The target is an acetyltransferase (GNAT) family protein from Mucilaginibacter.

Target sequence: MIQTRPAGEGDIPAMIPLIYDLGYPAPADEIKVRLENILRLKEFRTLLAVTDDGQIVGMIGMTENYGYEHNAKYIRVLALVTGKDFRNMGVGKVLMMEAEKWATEIDAYMIVLTSGMRDERKTAHAFYQHIGYELKSYGFVKRLK

Starting minibinder: MKELLLQMAENAKTSEEQEAVASIWYALKRATDDAADQPGLSKETEAEIDEMYDFLEELSDKMRDVWTR

Computed backbone of the complex, before any changes:
Amino acid sequence: MIQTRPAGEGDIPAMIPLIYDLGYPAPADEIKVRLENILRLKEFRTLLAVTDDGQIVGMIGMTENYGYEHNAKYIRVLALVTGKDFRNMGVGKVLMMEAEKWATEIDAYMIVLTSGMRDERKTAHAFYQHIGYELKSYGFVKRLK
Amino acid sequence: MKELLLQMAENAKTSEEQEAVASIWYALKRATDDAADQPGLSKETEAEIDEMYDFLEELSDKMRDVWTR
């Protein structure tokens, strides 16, 4: 059984390996600082997926935002990851359902995310479309550093 | 080359050494993405590019396992 709860700073050691599984390897102390900064910011909401025995098996990171096109807020999902040892347990769906629950609570008009074009991201595209998300646009990136 | 990179990840003790390994990983990832985006690749070349993605995952797993102990 998978339940969700907000992440706290005490969860950071267990969250660090998930950043590698998300595809962003880096020195662990650098990831720790990044997670500390994120958890302190009010516009960020980070939820953990947890088994009955307390094992952290996934996370979702998101922000609430205004845009210039609508008076209501929208939610942007910035990170969705299932630990590599816990795949195929429905963790991603549980986490996205919580994002949709929060969207309803704040009267958001949409949830948006960006998914990469790489082959490993094609499975993610099918997942999002299966749960009702539409592919709408391209994202453009200019690296500054 | 692959064995060297895995050994470098195993041996990296300081944040600076770990950053060096991670920097190589990101450079390889970017180059592999660029290669994968070329039009008209043969099936053999696509399979070789997939092997590079497999190695990138293997190297990331090594970094995770060693650096987060």
């Amino acid at each position: 059984m998978i339940q969700t709860r907000p992440a706290g700073e005490g969860d950071i050691p267990a969250m660090i390996p998930l950043i590698y599984d998300l595809g962003y390897p880096a020195p662990a102390d650098e990831i720790k600082v990044r997670l500390e900064n994120i958890l302190r910011l009010k516009e960020f909401r980070t939820l953990l997926a947890v088994t009955d025995d307390g094992q952290i098996v996934g996370m979702i990171g998101m922000t609430e935002n205004y845009g210039y096109e609508h008076n209501a807020k929208y939610i942007r999902v910035l990170a969705l990851v299932t630990g590599k040892d816990f795949r195929n347990m429905g963790v991603g769906k549980v986490l996205m359902m919580e994002a949709e629950k929060w969207a309803t609570e704040i009267d958001a008009y949409m949830i948006v995310l960006t998914s990469g074009m790489r082959d490993e991201r094609k499975t993610a595209h099918a997942f999002y479309q299966h749960i009702g998300y539409e592919l709408k646009s391209y994202g453009f990136v200019k690296r500054l550093k | 080359m692959k064995e060297l990179l895995l050994q470098m990840a195993e041996n990296a003790k300081t944040s600076e050494e770990q950053e060096a390994v991670a920097s190589i990983w990101y450079a390889l990832k970017r180059a592999t993405d660029d290669a994968a985006d070329q039009p008209g690749l043969s099936k053999e070349t696509e399979a070789e590019i997939d092997e590079m993605y497999d190695f990138l995952e293997e190297l990331s797993d090594k970094m995770r396992d060693v650096w987060t102990r």

All structures and outcomes here are model predictions, and none has been tested experimentally.

## Round 1: K29R

On a quick pass, K29R is predicted to be roughly binding-neutral. The binder's Lys29, in helix 2, has no lasting contact with the target. Arginine keeps the positive charge and sits near the target's Arg118, a like charge that offers it no obvious benefit. The starting design remains the incumbent.

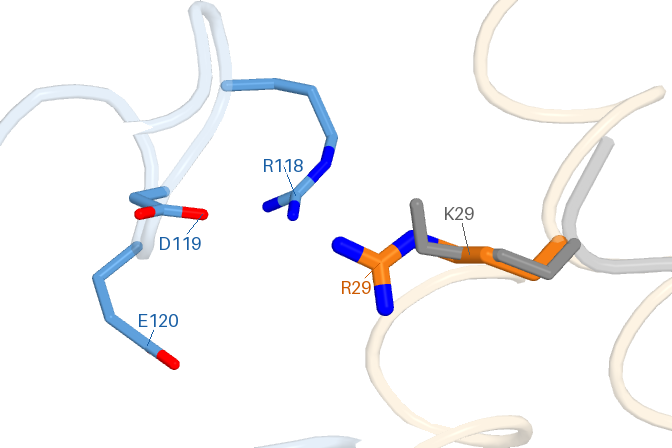
K29R near the target's Arg118, Asp119 and Glu120, with the old side chain in gray, the new one in orange and target residues in blue. Here and below, any dashes link polar atoms that lie close in one sampled model; the text follows the consensus of the predictions, so the two can differ.

## Round 2: S60M

Computed against the incumbent, S60M comes out positive for binding. The binder's Ser60, in helix 3, only grazes the target's Tyr20 and Pro25. Methionine rests against both and also reaches Gly23, so its longer nonpolar side chain probably fills space that serine leaves open.

In helix 2, the binder's Ser15 and Glu19 now lie against the target's Pro27, and the binder's Gln18 gains a hydrogen bond to the backbone of the target's Ala28. The binder's Asp50 also no longer sits close to the like-charged Asp119 of the target. S60M is carried forward.

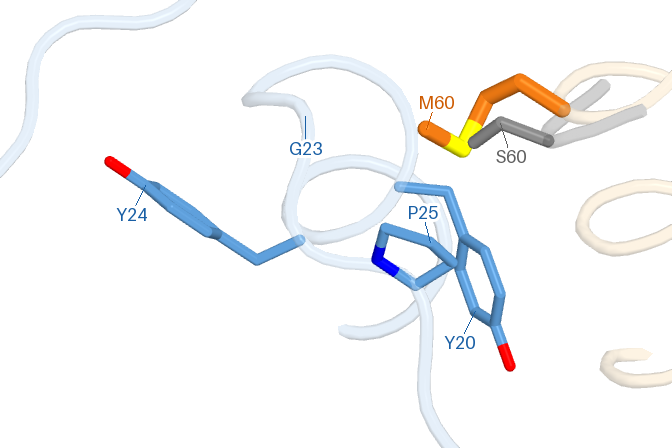
S60M with the target's Tyr20, Gly23, Tyr24 and Pro25.

## Round 3: S15K/Y26M/Y53F

In the S15K/Y26M/Y53F variant, the binder's modelled hold on the target is about unchanged. In helix 2, Lys15 still touches the target's Pro27 but lacks serine's hydrogen bond to Asp29. The binder's Tyr26 lies against the target's Tyr24 and Pro25 and hydrogen-bonds to the Pro25 backbone, and methionine keeps none of this. In helix 3, Phe53 gives up tyrosine's faint contact with the target's Arg118.

The contacts do not explain why these losses cost so little, and the replacements may mask one another's effects. The incumbent stays.

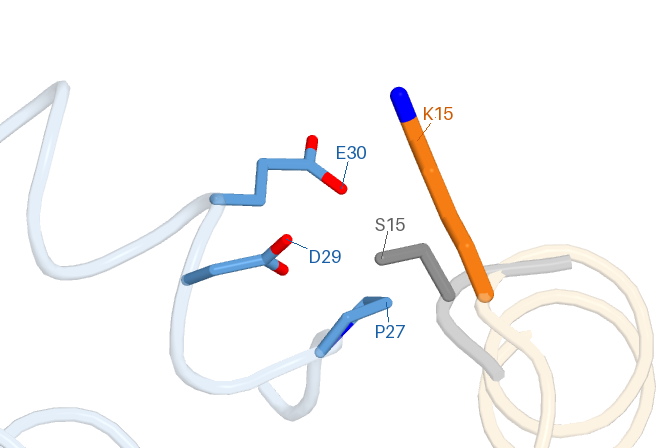
S15K with the target's Pro27, Asp29 and Glu30.

## Round 4: R64I

R64I is predicted to be a strongly affinity-reducing change. The binder's Arg64, in helix 3, lies along the target's Pro17 and Tyr20 and forms a salt bridge with Asp21. With isoleucine, the binder cannot be placed reliably on the target. A short, branched hydrocarbon has neither arginine's reach nor its charge, and the site probably depends on one or both. Arg64 is kept.

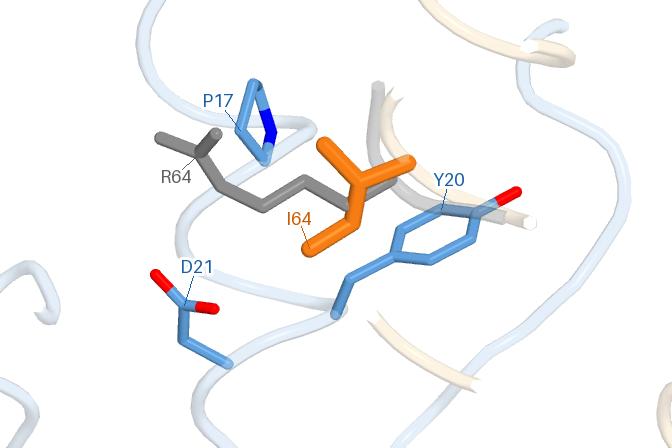
R64I with the target's Pro17, Tyr20 and Asp21.

## Round 5: W25V

My read on the W25V prediction is a probable loss in affinity. The binder's Trp25, in helix 2, rests against the target's Pro25, which valine hardly reaches. Proline rings pair well with aromatic faces, and valine is likely too small to substitute. The binder's Ala22 also loses contact with that proline, and a new hydrogen bond from its Lys29 to the backbone of the target's Gly23 does not appear to compensate. Trp25 stays.

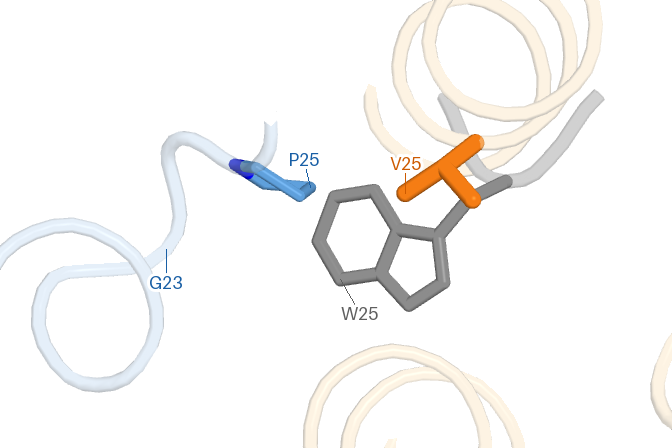
W25V with the target's Gly23 and Pro25.

## Round 6: M60P

The M60P change hurts predicted binding. Proline keeps methionine's contact with the target's Pro25 but loses Tyr20 and Gly23. Like the original serine, it is probably too short to span this patch, and it may also strain helix 3 because it lacks a backbone amide hydrogen. The binder's Ser15, Gln18 and Ala22 lose contacts as well. Met60 is retained.

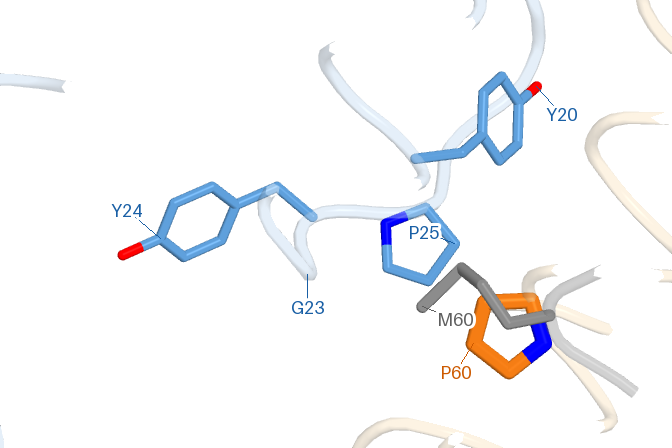
M60P with the target's Tyr20, Gly23, Tyr24 and Pro25.

## Round 7: E19F/Y26M/D50N

At first pass, E19F/Y26M/D50N seems to hurt modelled binding. Phe19, in helix 2, keeps the contact with the target's Pro27 and removes the like-charge pairing of glutamate with the target's Glu30. Met26 only brushes the target's Pro25, without tyrosine's hydrogen bond or its contact with Tyr24. Asn50, in helix 3, drops a marginal contact with the target's Arg121.

Losing the binder's Tyr26 is a tempting explanation, but Y26M was also part of the neutral variant in round 3, so the cause is unresolved. The incumbent stands.

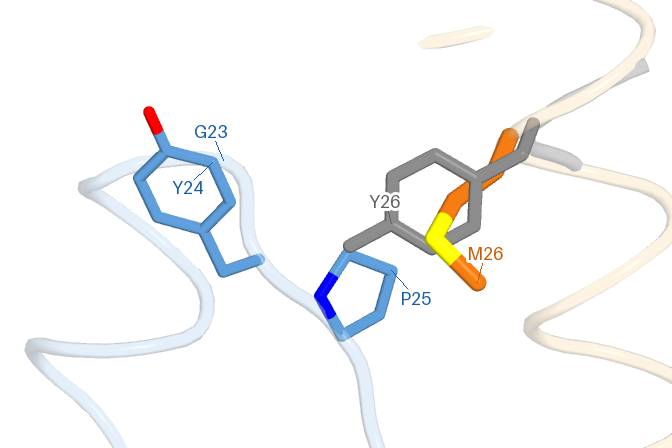
Y26M with the target's Gly23, Tyr24 and Pro25.

## Round 8: S15K/A36W/M63F

Set against the incumbent, S15K/A36W/M63F computes as negative for binding. Lys15 again lacks the hydrogen bond to the target's Asp29. The binder's Ala36, in helix 2, skims the target's Arg118 and Arg121, while the much larger tryptophan finds no stable partner. Phe63, in helix 3, meets the target's Tyr20 and Pro25, as methionine does. The binder's Asp33 also loses touch with the target's Arg118. This round alone cannot assign the loss to any one replacement, and none is kept.

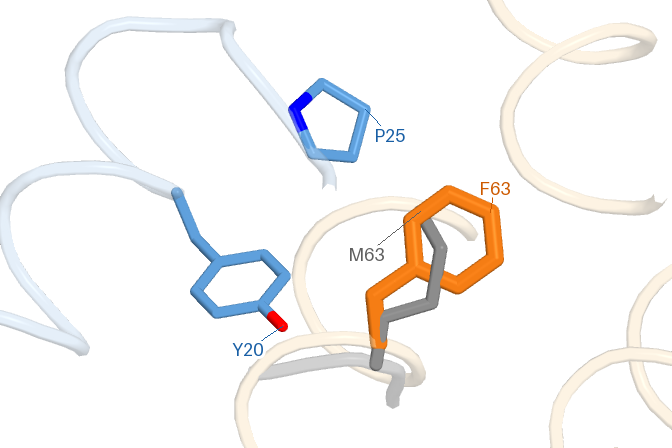
M63F with the target's Tyr20 and Pro25.

## Round 9: M60L

With M60L, the binder's predicted grip is essentially the same. Leucine keeps the contacts with the target's Tyr20 and Pro25 and gives up Gly23, which the binder's Trp25 now touches. Together with the serine and proline results, this suggests that the position needs a nonpolar side chain long enough to engage both rings. The hydrogen bond from the binder's Gln18 disappears without evident cost. The incumbent keeps Met60.

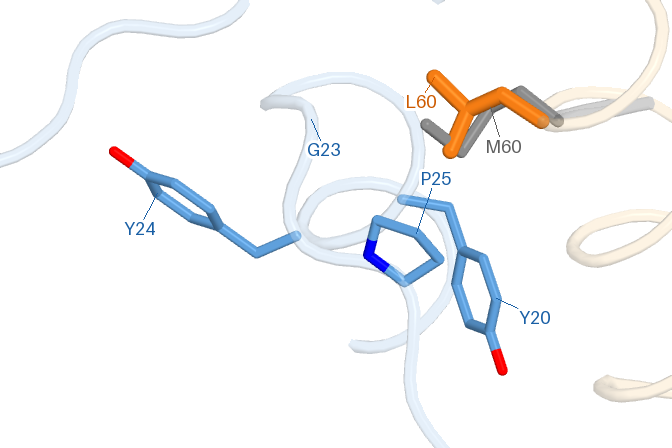
M60L with the target's Tyr20, Gly23, Tyr24 and Pro25.

## Round 10: T68W

In the modelled complex, T68W is an affinity-reducing change. The binder's Thr68, at the end of helix 3, sits against the target's Pro17 and Tyr20. Tryptophan keeps Pro17 and spreads over Pro13, Ile16 and Ala28, but leaves Tyr20. The wider footprint may be a poor trade for that contact, or the bulky ring may disturb how the binder sits. Thr68 stays.

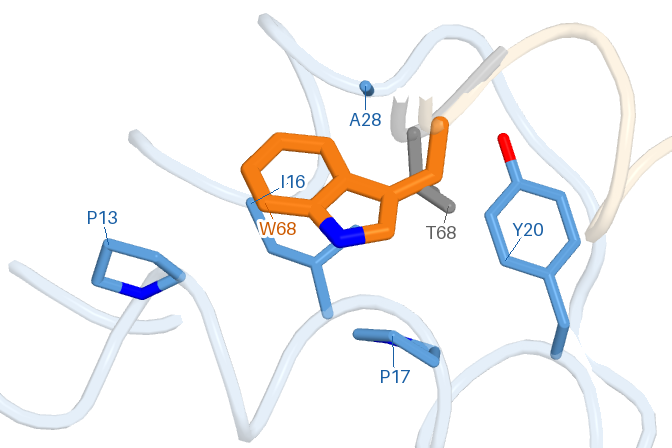
T68W with the target's Pro13, Ile16, Pro17, Tyr20 and Ala28.

## Round 11: S15W/R64W/T68L

I read S15W/R64W/T68L as a large predicted loss in affinity. No trustworthy bound arrangement emerges, so the new contacts are unknown. The replacements remove the serine that hydrogen-bonds to the target's Asp29, the arginine that pairs with Asp21, and the threonine beside Pro17 and Tyr20. Round 4 suggests that losing the binder's Arg64 could be enough, though the other changes may contribute. The incumbent is unchanged.

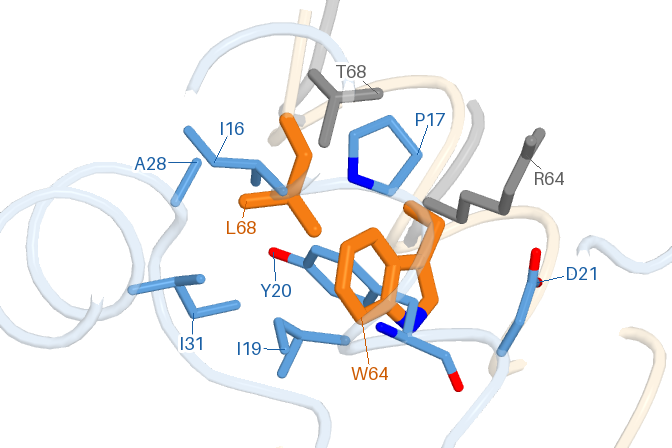
R64W and T68L, with the variant laid onto the earlier design's pose, beside the target's Ile16, Pro17, Ile19, Tyr20, Asp21, Ala28 and Ile31.

## Round 12: R64H

The R64H change sharply weakens computed binding. Once more, the binder has no dependable position on the target. Histidine is polar, but it is shorter than arginine and mostly uncharged at neutral pH. As with isoleucine and tryptophan, the likely problem is that it cannot both lie along the target's Pro17 and Tyr20 and bring a positive charge to Asp21. Arg64 remains.

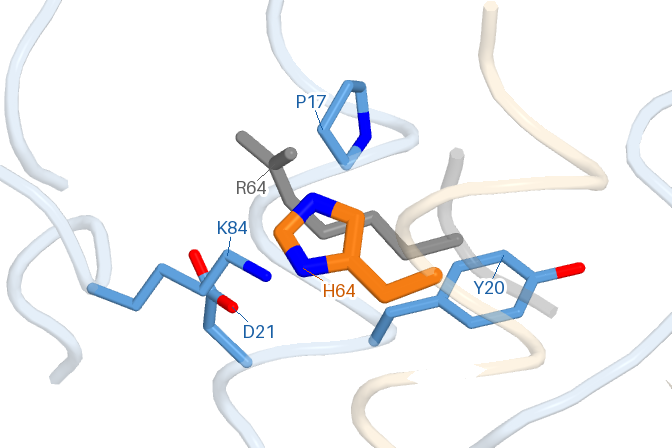
R64H with the target's Pro17, Tyr20, Asp21 and Lys84.

## Round 13: M63F

A quick look at M63F on its own suggests weaker predicted binding. Phenylalanine touches the target's Tyr20 and Pro25 just as methionine does, so the contacts do not explain the drop. A rigid ring may fit between them less well than a flexible chain. This replacement could also account for at least part of the loss in round 8. Met63 is kept.

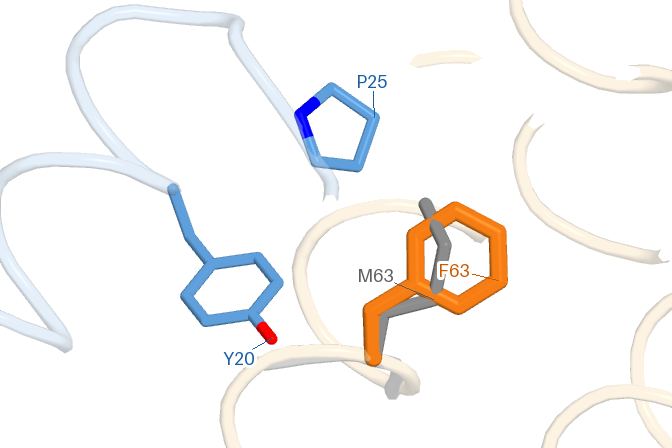
M63F with the target's Tyr20 and Pro25.

## Round 14: M63I

Compared with the incumbent, M63I computes as strongly negative for binding. Isoleucine holds on to the target's Tyr20 but loses Pro25, and the salt bridge between the binder's Glu57 and the target's Lys84 also goes. Since both phenylalanine and isoleucine fare worse, hydrophobicity alone seems insufficient here. Methionine's slim, unbranched shape is probably what fits, and it stays.

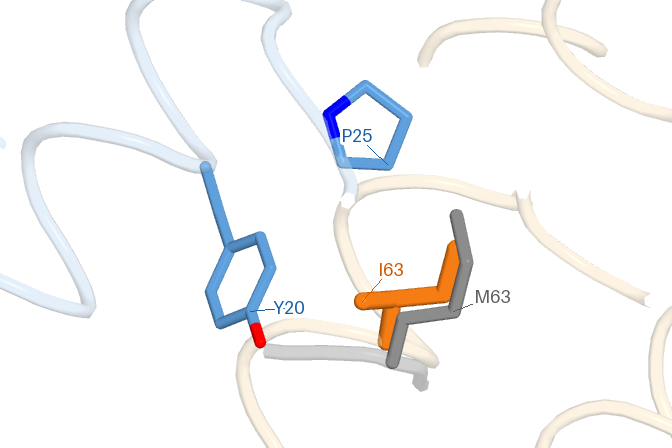
M63I with the target's Tyr20 and Pro25.

## Round 15: T45D

In the T45D variant, the binder's predicted hold is stronger. Neither threonine nor aspartate at this position, near the start of helix 3, makes a persistent contact with the target. The only new contact is far away, between the binder's Thr68 and the target's Ile16. Aspartate can stabilize the first turn of a helix, so the benefit may be indirect, but the contacts do not establish a cause. T45D joins S60M in the incumbent.

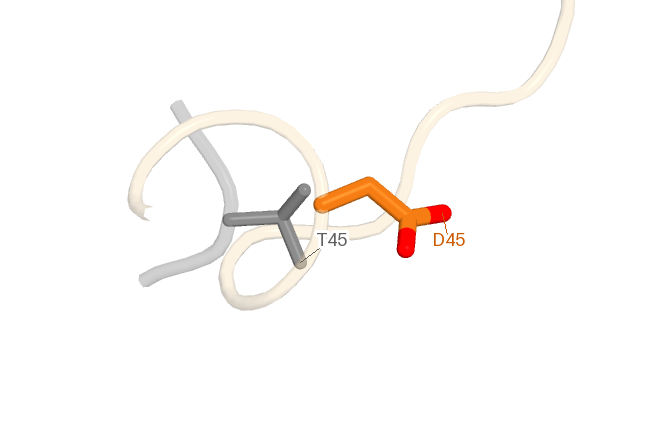
T45D, with no target residue close enough to be drawn.

## Round 16: E19R/Y26N/R30E

E19R/Y26N/R30E is predicted to enhance affinity. All three positions lie in helix 2. Arg19 keeps the contact with the target's Pro27 and turns a like-charge pairing with Glu30 into a salt bridge. Glu30 on the binder has no regular partner, but it removes an arginine that sat near the target's Arg143. Asn26 only grazes the target's Pro25, giving up tyrosine's hydrogen bond and its contact with Tyr24.

Better charge matching plausibly explains the gain, although no variant separates the three effects. All three replacements are carried forward.

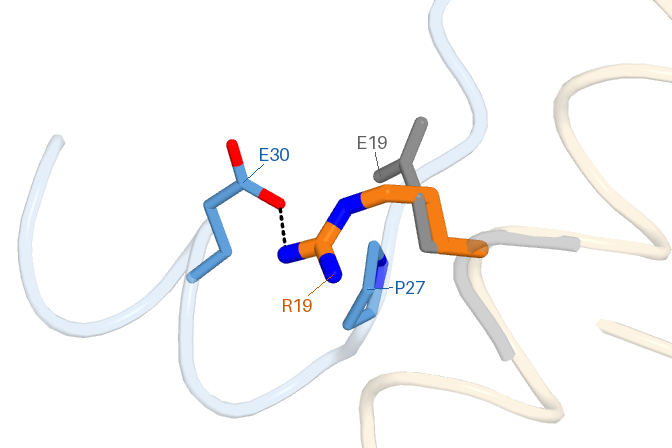
E19R with the target's Pro27 and Glu30.

## The resulting design

The best design overall carries E19R/Y26N/R30E/T45D/S60M. It is predicted to bind far better than the starting design, and its interface is modelled with confidence.

Final sequence: MKELLLQMAENAKTSEEQRAVASIWNALKEATDDAADQPGLSKEDEAEIDEMYDFLEELMDKMRDVWTR

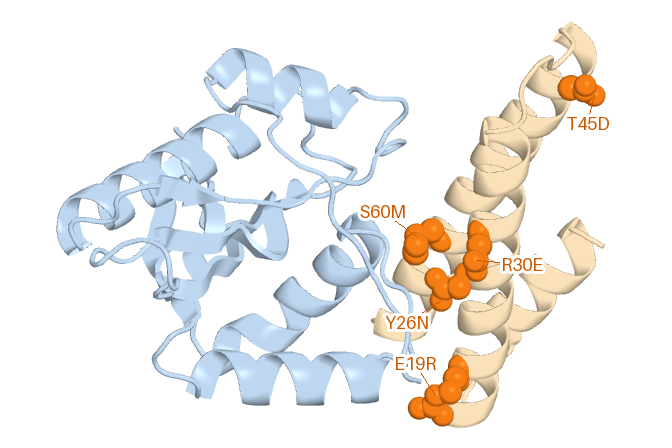
The whole final complex, with the target in pale blue, the binder in pale orange and the side chains that differ from the start as orange spheres.

## What the target wants

The predictions favor close nonpolar coverage of the target's helical Tyr20 and loop residue Pro25. On the binder, that means methionine or leucine at 60, methionine at 63 and a large aromatic side chain such as tryptophan at 25. The binder's Trp67 and Thr68 also cover the target's Tyr20, although Trp67 was never varied. Beside this patch, the binder's Arg64, paired with the target's Asp21, appears indispensable, since every variant without it does far worse.

Around that core, the favored design matches charges. The binder's Arg19 pairs with the target's Glu30, its Glu57 and Asp61 with Lys84, and its Asp33 and Asp37 with Arg118, though none of these pairs was tested in isolation. The binder's Tyr26 can be given up, at least alongside E19R/R30E, and aspartate is preferred to threonine at 45 despite lying off the interface.

The predictions argue against replacing the binder's Arg64, shrinking Trp25, or placing serine or proline at 60, phenylalanine or isoleucine at 63, or tryptophan at 68. They favor side chains shaped to fit the target's Tyr20 and Pro25 over added hydrophobic bulk.